# An antibody against a strand-and-loop surface of a bacterial cupin

The antibody in this study covers a patch of beta strands and adjoining loops on a bacterial cupin domain-containing protein. The patch mixes charged lysines and glutamates with small polar side chains, isoleucines and aromatic rings.

Target sequence: MLRITIPPKKKLEIHKHPEINAGVLLSGALTVISEKNDTLYLKKGDPIVELVNTWHYGENEGDIPAEIIVFYAGIEGIPITVLKH

The binder is an Fv, the paired variable domains of a heavy and a light chain.

Starting sequences: VH: EVQLQESGPSLVKPSQTLSLTCSVTGDSISYRIWSWIRKFPGNKLEYMGYINFEGSAEYHPSLKSRISITRDTSKNQHYLQLSSVTTEDTATYYCANLHNGYWGEGTLVTVSA VL: DIVLTQSPATLSVTPGDSVSLSCRASQSISNKLHWYQQKSHESPRLLIKYADVLESGIPSRFSGSGSGTDFTLSINSVETEDFGMYFCQQSQERIFTFGGGTKLEIK

Co-folded model of the target and the binder:
């Protein structure tokens, strides 16, 4: 379980997850964009189910921090997150 | 600040290929999704397709047989090619990142004999 | 394709009036509906994203509402700079579509 703070106007690095991840947005808002042009806008209280093996990124376009809690389901020997480059 | 600028010929003859360049400053084109949109006479907008952060593209089904969207990351540019044009392809062409609301200025392309 | 139907096609008003513009989707698009303004000789400008989120720098007289298939853009007390074309756009499917537009013009 990780608690993550995304500053205002911050775009996260493009990444992917080999496993299903779930979480919840505690405060602020977050846009999530996938390599397949899928769009998602998350507000406080919204559940987060991250894409499996699809490149995507999150971006906080707002003026307040976005706070999330994410629960990673790991398989032994497989990384939770794979960064692009 | 991210800025986009379209460039290319303003006049293209029927049956030829329309080729446009989108030059992007303020961010790397590898980090976002970039789209081409055109506006016809009569104010109708058509989403033509996109190129993703891996360089793969998807297209509007009506254009799939004659459209290509490509990029050159070293120049921070992406490109539109539309083959076999007719007068019905006359439009103002925009490059954009719609997820963040960034649009180029648009360029009018007229297809005429 | 998801068809977006905007109504009315033209809306004639006097500055100071409050107006509502409609966008109806042919199938549910949840909240993935965005509103643009386009004035003559300008590029489209994003006003509202995800049905009801006001874009940074857009005046508070603009607001959006709706979900599913019925969406509304509201302009409280229209100003002279608000005249022009308004388009809705969906991002539910990977290939986006736009509505046919509403022209807001001076009465």
């Amino acid at each position: 379980m990780l608690r993550i703070t995304i500053p205002p106007k911050k775009k996260l690095e493009i990444h992917k997850h080999p496993e299903i991840n779930a979480g919840v947005l505690l405060s602020g808002a977050l846009t999530v964009i996938s390599e397949k042009n899928d769009t998602l806008y998350l507000k406080k209280g919204d559940p987060i189910v991250e894409l499996v093996n699809t490149w995507h990124y999150g971006e906080n376009e707002g003026d307040i921090p976005a706070e999330i809690i994410v629960f990673y389901a790991g398989i032994e020997g497989i990384p939770i997150t794979v960064l692009k480059h | 600040e991210v800025q986009l600028q379209e460039s290319g010929p303003s006049l293209v003859k029927p049956s030829q290929t329309l080729s446009l360049t989108c030059s992007v400053t303020g961010d790397s084109i590898s980090y976002r999704i970039w789209s081409w949109i055109r506006k016809f006479p009569g104010n109708k907008l058509e989403y033509m397709g996109y190129i993703n952060f891996e360089g793969s593209a998807e297209y509007h089904p009506s254009l799939k047989s004659r459209i290509s969207i490509t990029r050159d990351t070293s120049k921070n540019q992406h490109y539109l090619q539309l083959s076999s044009v007719t007068t019905e392809d006359t439009a103002t062409y925009y490059c954009a990142n719609l997820h963040n609301g960034y649009w180029g200025e648009g360029t009018l392309v007229t297809v005429s004999a | 394709d998801i068809v977006l139907t905007q109504s009315p096609a033209t809306l004639s008003v006097t500055p100071g009036d409050s107006v509502s513009l409609s966008c109806r989707a042919s199938q549910s698009i949840s909240n993935k509906l965005h509103w643009y303004q386009q004035k003559s000789h300008e590029s489209p400008r994003l006003l509202i994203k995800y049905a009801d989120v006001l874009e940074s720098g857009i005046p508070s007289r603009f607001s959006g509402s709706g979900s599913g298939t019925d969406f509304t853009l509201s302009i409280n007390s229209v100003e002279t700079e608000d005249f022009g074309m308004y388009f809705c756009q969906q991002s539910q499917e990977r290939i986006f579509t736009f509505g046919g537009g509403t022209k807001l013009e001076i009465k």

All structures and outcomes here are model predictions, so experiments might show something different. Residues are numbered sequentially along each chain, not by an antibody scheme. Binder residues are marked heavy or light, and all others belong to the target. Each design is made from, and compared with, the best so far, called the working design.

## The loops around target Asn37

Design 1 changes heavy isoleucine 33 to valine, heavy tyrosine 50 to leucine, light lysine 32 to aspartate and light tyrosine 50 to phenylalanine. Heavy Ile33 lies against target Ile33, Glu35 and Asn37, while heavy Tyr50 touches Lys36 and Asn37 and hydrogen-bonds to the Lys36 backbone. Light Lys32 bonds to the Thr39 backbone, and light Tyr50 rests on Thr39 and Tyr41.

The predicted interface is far worse than that of the working design. No reliable binding arrangement emerges, so the loss cannot be traced to any one substitution.

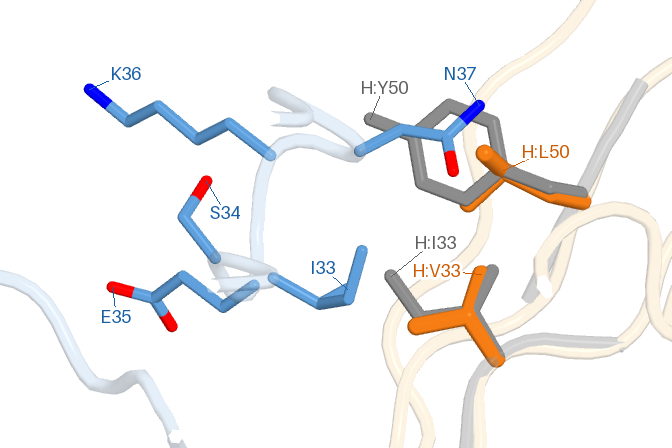
Heavy isoleucine 33 to valine and tyrosine 50 to leucine are overlaid on the earlier pose near target Ile33, Lys36 and Asn37, with old side chains gray, new ones orange and target residues blue. These views use one predicted model apiece and draw its polar contacts as dashes; the text goes by what most predictions agree on, which may be fewer bonds.

Design 2 changes heavy tyrosine 31 to methionine, tyrosine 50 to aspartate, phenylalanine 53 to proline and glutamate 54 to lysine. The backbone of heavy Tyr31 hydrogen-bonds to Lys11, and heavy Tyr50 covers Lys36 and Asn37. Heavy Phe53 nestles among Ile14, Ser34, Glu35, Trp55 and Tyr57, while heavy Glu54 touches Trp55 and forms a salt bridge with Lys84.

With these in place, the target is predicted to be engaged far worse than by the working design. The antibody cannot be placed with confidence. Lost aromatic packing and a charge reversal beside Lys84 are both plausible causes.

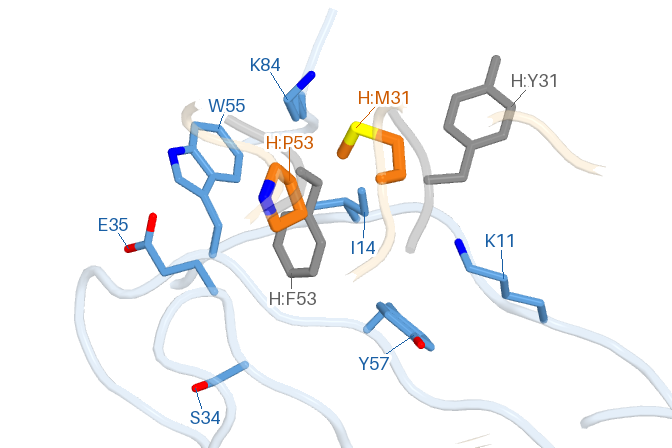
Heavy phenylalanine 53 to proline and tyrosine 31 to methionine are overlaid on the earlier pose near target Lys11, Ile14, Trp55 and Tyr57.

Design 3 changes heavy tyrosine 31 to glutamate, glutamate 54 to leucine and glutamate 58 to aspartate, along with light arginine 94 to glutamine. Heavy Tyr31 meets Lys11, heavy Glu54 meets Trp55 and Lys84, and heavy Glu58 has no lasting contact. Light Arg94 lies against the similarly charged Lys36 and bonds to Asn37 through its own backbone.

This mutant looks like a large step backward in predicted binding. Its position on the target is uncertain, leaving no contacts to explain the result.

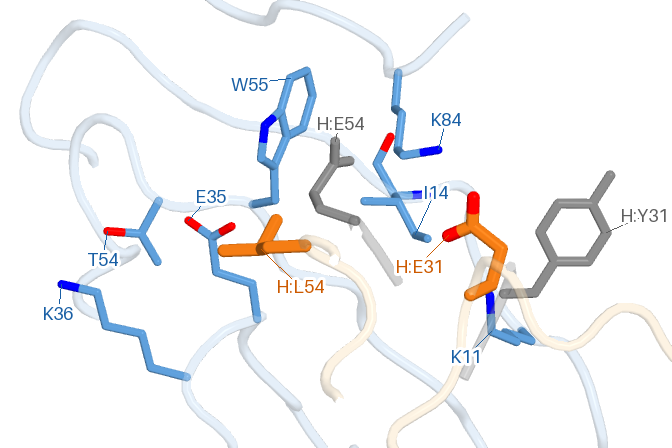
Heavy glutamate 54 to leucine and tyrosine 31 to glutamate are overlaid on the earlier pose near target Lys11, Trp55 and Lys84.

Design 4 changes light arginine 94 to serine and light phenylalanine 96 to tyrosine, both in the third light-chain binding loop, CDR-L3. The arginine sits beside Lys36, and the phenylalanine leans on Asn37.

This binder is predicted to outperform the working design, and both substitutions are carried forward. Light Ser94 keeps the backbone bond to Asn37. Light Tyr96 retains the packing and adds hydrogen bonds to the side chain and backbone of Asn37, although heavy Ile33 loses touch with target Ile33, and heavy His99 with Thr39. The gain may come from the tyrosine hydroxyl, from relieved repulsion near Lys36, or from both.

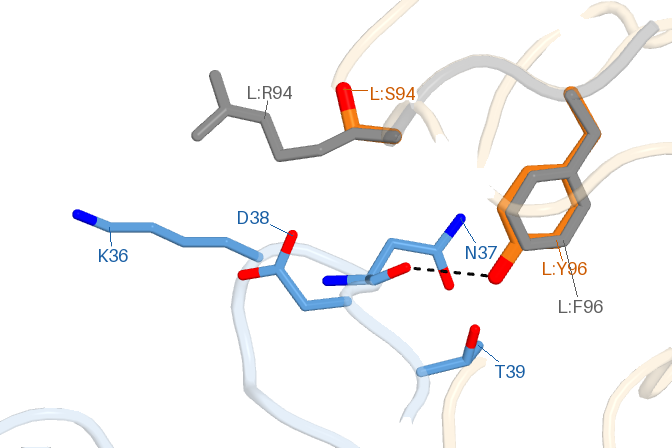
Light arginine 94 to serine and phenylalanine 96 to tyrosine appear with target Lys36, Asn37, Asp38 and Thr39.

Design 5 changes heavy phenylalanine 53 to threonine, together with light lysine 32 to arginine, serine 94 to tyrosine and tyrosine 96 to glutamine. Heavy Phe53 occupies its site by Trp55 and Tyr57, now also reaching Lys84. Light Lys32 bonds to the Thr39 backbone, and light Ser94 and Tyr96 bond to Asn37.

The computed interface is much poorer than the working design's, with no dependable pose. Removing two contacting rings could be responsible, as could the bulk added elsewhere.

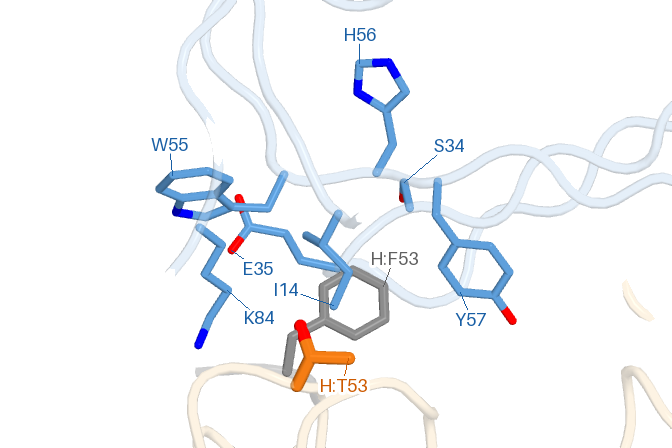
Heavy phenylalanine 53 to threonine is overlaid on the earlier pose among target Ile14, Trp55 and Tyr57.

Design 6 changes heavy arginine 32 to tyrosine and heavy histidine 99 to valine. The arginine, in CDR-H1, touches Lys11 and forms a salt bridge with Glu59. The histidine, in CDR-H3, touches target Ile33 and hydrogen-bonds to Asn37.

With this pair in place, modelled engagement is far worse than with the working design, and the binding geometry is unresolved. Tyrosine cannot keep the salt bridge, nor can valine's side chain form a hydrogen bond, so either loss may matter.

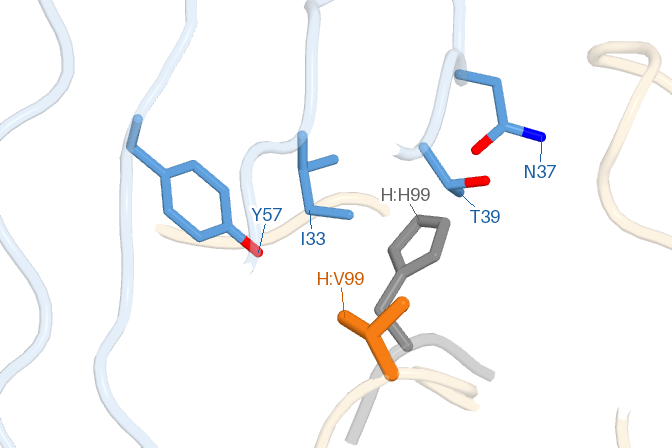
Heavy histidine 99 to valine is overlaid on the earlier pose near target Ile33, Asn37 and Thr39.

## CDR-H2, from target Asn37 to Trp55

Design 7 changes only heavy tyrosine 50 to glutamine. The tyrosine rests against Asn37 and hydrogen-bonds to the Lys36 backbone.

In prediction, this mutant looks like a major setback, and no trustworthy pose is found. Glutamine can still form hydrogen bonds, which suggests that what it lacks is a flat, rigid ring to lay against Asn37.

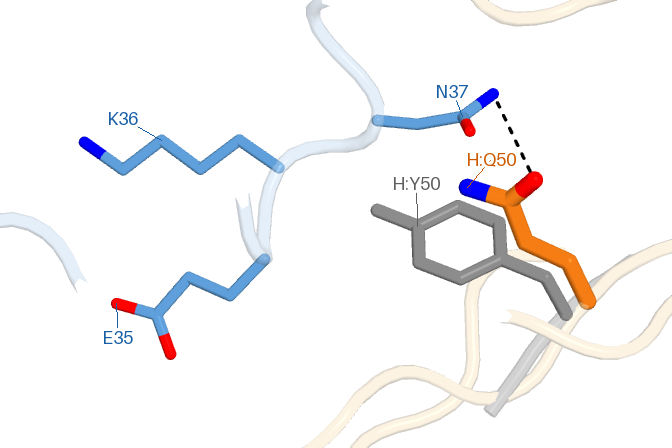
Heavy tyrosine 50 to glutamine appears with target Glu35, Lys36 and Asn37.

Design 8 changes heavy tyrosine 50 to tryptophan and heavy phenylalanine 53 to lysine. The first ring lies beside Lys36 and Asn37, the second in the site lined by Ile14, Trp55 and Tyr57.

This binder is predicted to underperform the working design by a wide margin. Heavy Trp50 touches Lys36 and Asn37 without the hydrogen bond. Heavy Lys53 instead meets His56 and forms a salt bridge with Glu13, while heavy Glu54 loses Trp55 and Lys84. The new charge pair probably cannot repay the lost packing, though the larger tryptophan may also cost something.

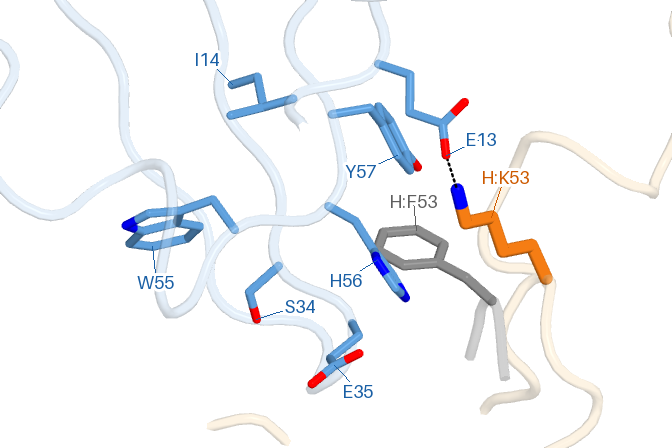
Heavy phenylalanine 53 to lysine appears with target Glu13, Trp55, His56 and Tyr57.

Design 9 changes heavy glutamate 54 to leucine. The glutamate lies against Trp55 and Lys84, pairing with the lysine's charge.

The predicted interface is about equal to that of the working design, which is retained. Heavy Leu54 touches Glu35, Trp55 and Lys84. Heavy Ile33 trades contact with Glu35 for target Ile33, and heavy Tyr50 loses its bond to Lys36. Nonpolar packing appears to compensate for the salt bridge.

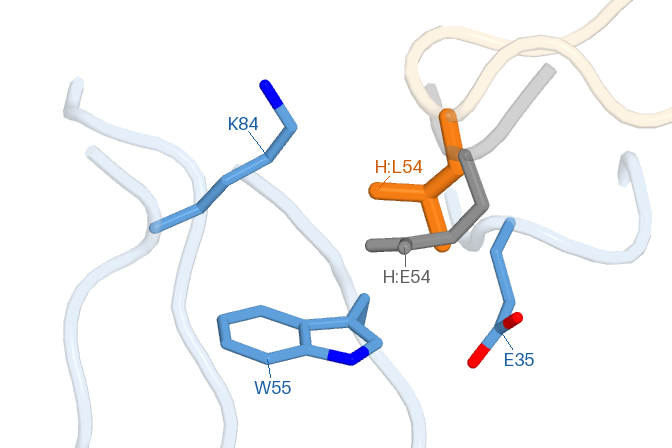
Heavy glutamate 54 to leucine appears with target Glu35, Trp55 and Lys84.

## The charged sites at target Glu59, Glu61, Lys84 and Lys11

Design 10 changes heavy asparagine 100 to arginine in CDR-H3. The asparagine hydrogen-bonds to Glu59 and Glu61.

With arginine in place, the target is predicted to be engaged better than by the working design, and the substitution is kept. Heavy Arg100 forms salt bridges with both glutamates and lies along Glu61, while heavy Phe53 gains contact with His56. A long, positive side chain probably complements this acidic pair better than a neutral amide does.

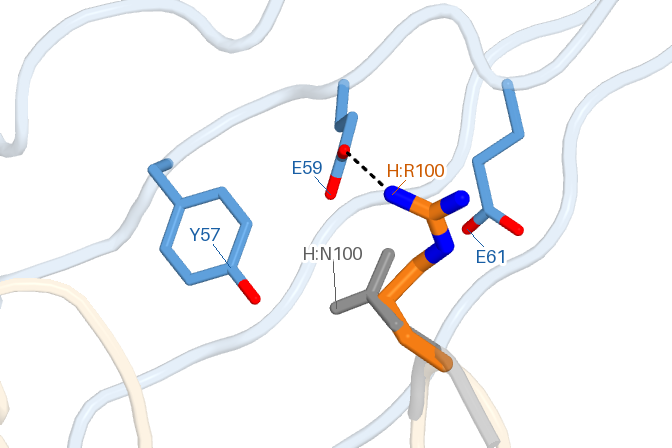
Heavy asparagine 100 to arginine appears with target Tyr57, Glu59 and Glu61.

Design 11 changes heavy glutamate 54 to leucine, now alongside heavy Arg100. The glutamate still touches Trp55 and pairs with Lys84.

For predicted binding, this mutant looks like an even trade, and it is not adopted. Leucine again meets Glu35, Trp55 and Lys84, with the same shifts at heavy Ile33 and Tyr50, and heavy Phe53 loses His56. The salt bridge to Lys84 again seems replaceable by packing.

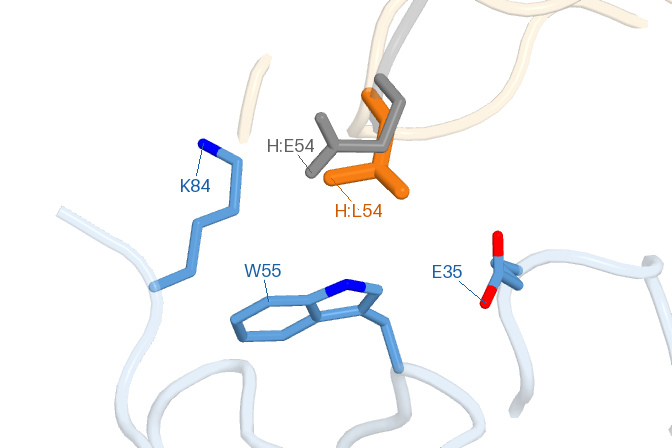
Heavy glutamate 54 to leucine is shown beside target Glu35, Trp55 and Lys84.

Design 12 changes heavy tyrosine 50 to leucine and heavy glutamate 54 to aspartate. The tyrosine contacts Lys36 and Asn37, and the glutamate contacts Trp55 and Lys84.

This binder is expected to bind far less well than the working design, and its placement is unreliable. Loss of the ring is a likely cause, given design 7, although the shorter acid may also reach its partners poorly.

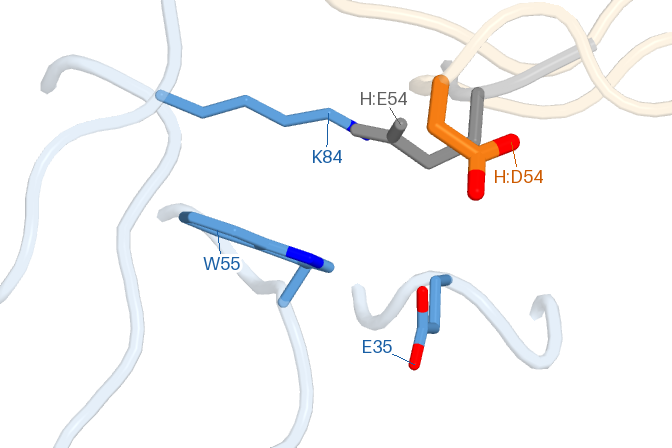
Heavy glutamate 54 to aspartate is overlaid on the earlier pose near target Glu35, Trp55 and Lys84.

Design 13 changes heavy tyrosine 31 to glutamate, tyrosine 50 to histidine and glutamate 54 to leucine, plus light glutamate 93 to glutamine. Heavy Tyr31 bonds to Lys11 through its backbone, heavy Tyr50 meets Lys36 and Asn37, and heavy Glu54 meets Trp55 and Lys84. Light Glu93 has no persistent partner on the target.

The predicted interface is better than that of the working design, and all four substitutions are carried forward. Heavy Glu31 keeps the backbone bond and adds a salt bridge with Lys11. Heavy His50 holds a ring against Asn37 without bonding to Lys36, and heavy Leu54 packs as before. Heavy Ile33 and Asn52 lose their packing with Glu35, and heavy Phe53 loses His56.

The new salt bridge is an attractive explanation, but no design isolates it. Heavy Glu31 and Leu54 also occur in design 3, so the accompanying substitutions evidently matter.

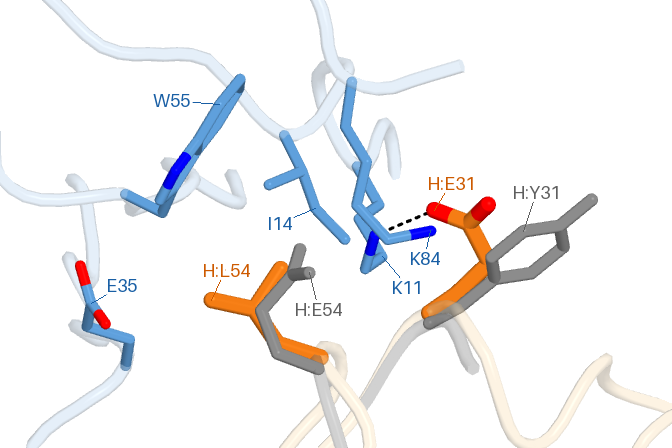
Heavy glutamate 54 to leucine and tyrosine 31 to glutamate appear with target Lys11, Glu35, Trp55 and Lys84.

Design 14 changes heavy arginine 32 to asparagine, phenylalanine 53 to methionine and leucine 54 to aspartate, with light lysine 49 to tyrosine. Heavy Arg32 pairs with Glu59, and light Lys49, a framework residue, with Glu61. Heavy Phe53 and Leu54 cover the area around Glu35 and Trp55.

With these in place, predicted engagement falls far below that of the working design, and no convincing pose emerges. Removing positive charges from the acidic pair while altering the nonpolar packing may account for this.

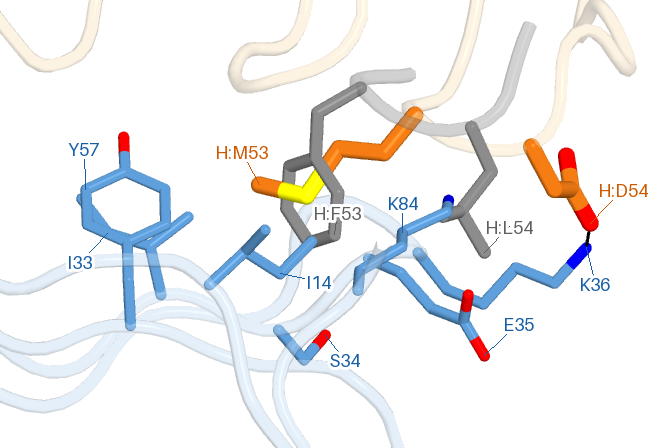
Heavy phenylalanine 53 to methionine and leucine 54 to aspartate are overlaid on the earlier pose near target Ile14, Glu35, Tyr57 and Lys84.

Design 15 changes heavy arginine 100 to serine and light lysine 49 to valine. The arginine forms salt bridges with Glu59 and Glu61, and the lysine with Glu61.

This mutant looks like a long step backward in modelled binding. Heavy Ser100 bonds to the Lys36 backbone, light Val49 only grazes Asn37, and light Ser91 loses its backbone bond to Thr39. These new partners suggest that the antibody shifts across the target once the charges holding it at Glu61 are gone.

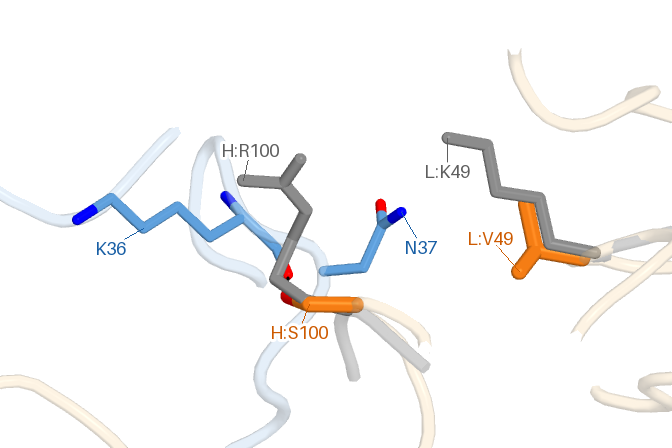
Heavy arginine 100 to serine and light lysine 49 to valine appear near target Lys36 and Asn37, with the old binder overlaid on the new pose.

## The whole interface

Design 13 is the best overall, with a confidently modelled interface and far better predicted binding than the start. It carries heavy Glu31, His50, Leu54 and Arg100, and light Gln93, Ser94 and Tyr96.

Final sequences: VH: EVQLQESGPSLVKPSQTLSLTCSVTGDSISERIWSWIRKFPGNKLEYMGHINFLGSAEYHPSLKSRISITRDTSKNQHYLQLSSVTTEDTATYYCANLHRGYWGEGTLVTVSA VL: DIVLTQSPATLSVTPGDSVSLSCRASQSISNKLHWYQQKSHESPRLLIKYADVLESGIPSRFSGSGSGTDFTLSINSVETEDFGMYFCQQSQQSIYTFGGGTKLEIK

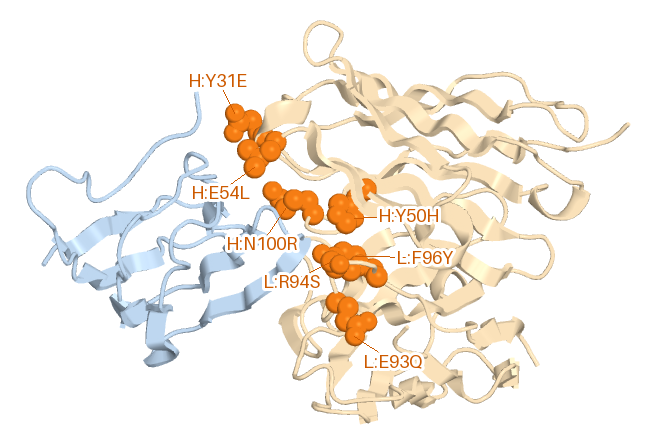
The final complex shows the target in pale blue and the binder in pale orange, with side chains that differ from the start as orange spheres.

The predictions favor a binder that surrounds target Asn37 with rings and hydrogen bonds. Heavy Tyr47, heavy His99, light Tyr96 and the backbone of light Ser94 supply the bonds, while heavy Ile33 and a tyrosine or histidine at heavy 50 supply packing. Nearby, light Lys32, Tyr50 and Ser91 hold Thr39.

Around this center, they favor positive side chains at heavy 32, heavy 100 and light 49, facing Glu59 and Glu61, with the clearest evidence for arginine at heavy 100. The site by Trp55 suits phenylalanine at heavy 53, and either leucine or glutamate at heavy 54. An acid at heavy 31 facing Lys11 and a small neutral residue at light 94 near Lys36 each belong to an improved combination.

The predictions argue against a nonaromatic residue at heavy 50. They also disfavor replacing heavy Phe53 or stripping positive charge from around Glu59 and Glu61, although those two warnings rest on designs with several substitutions at once.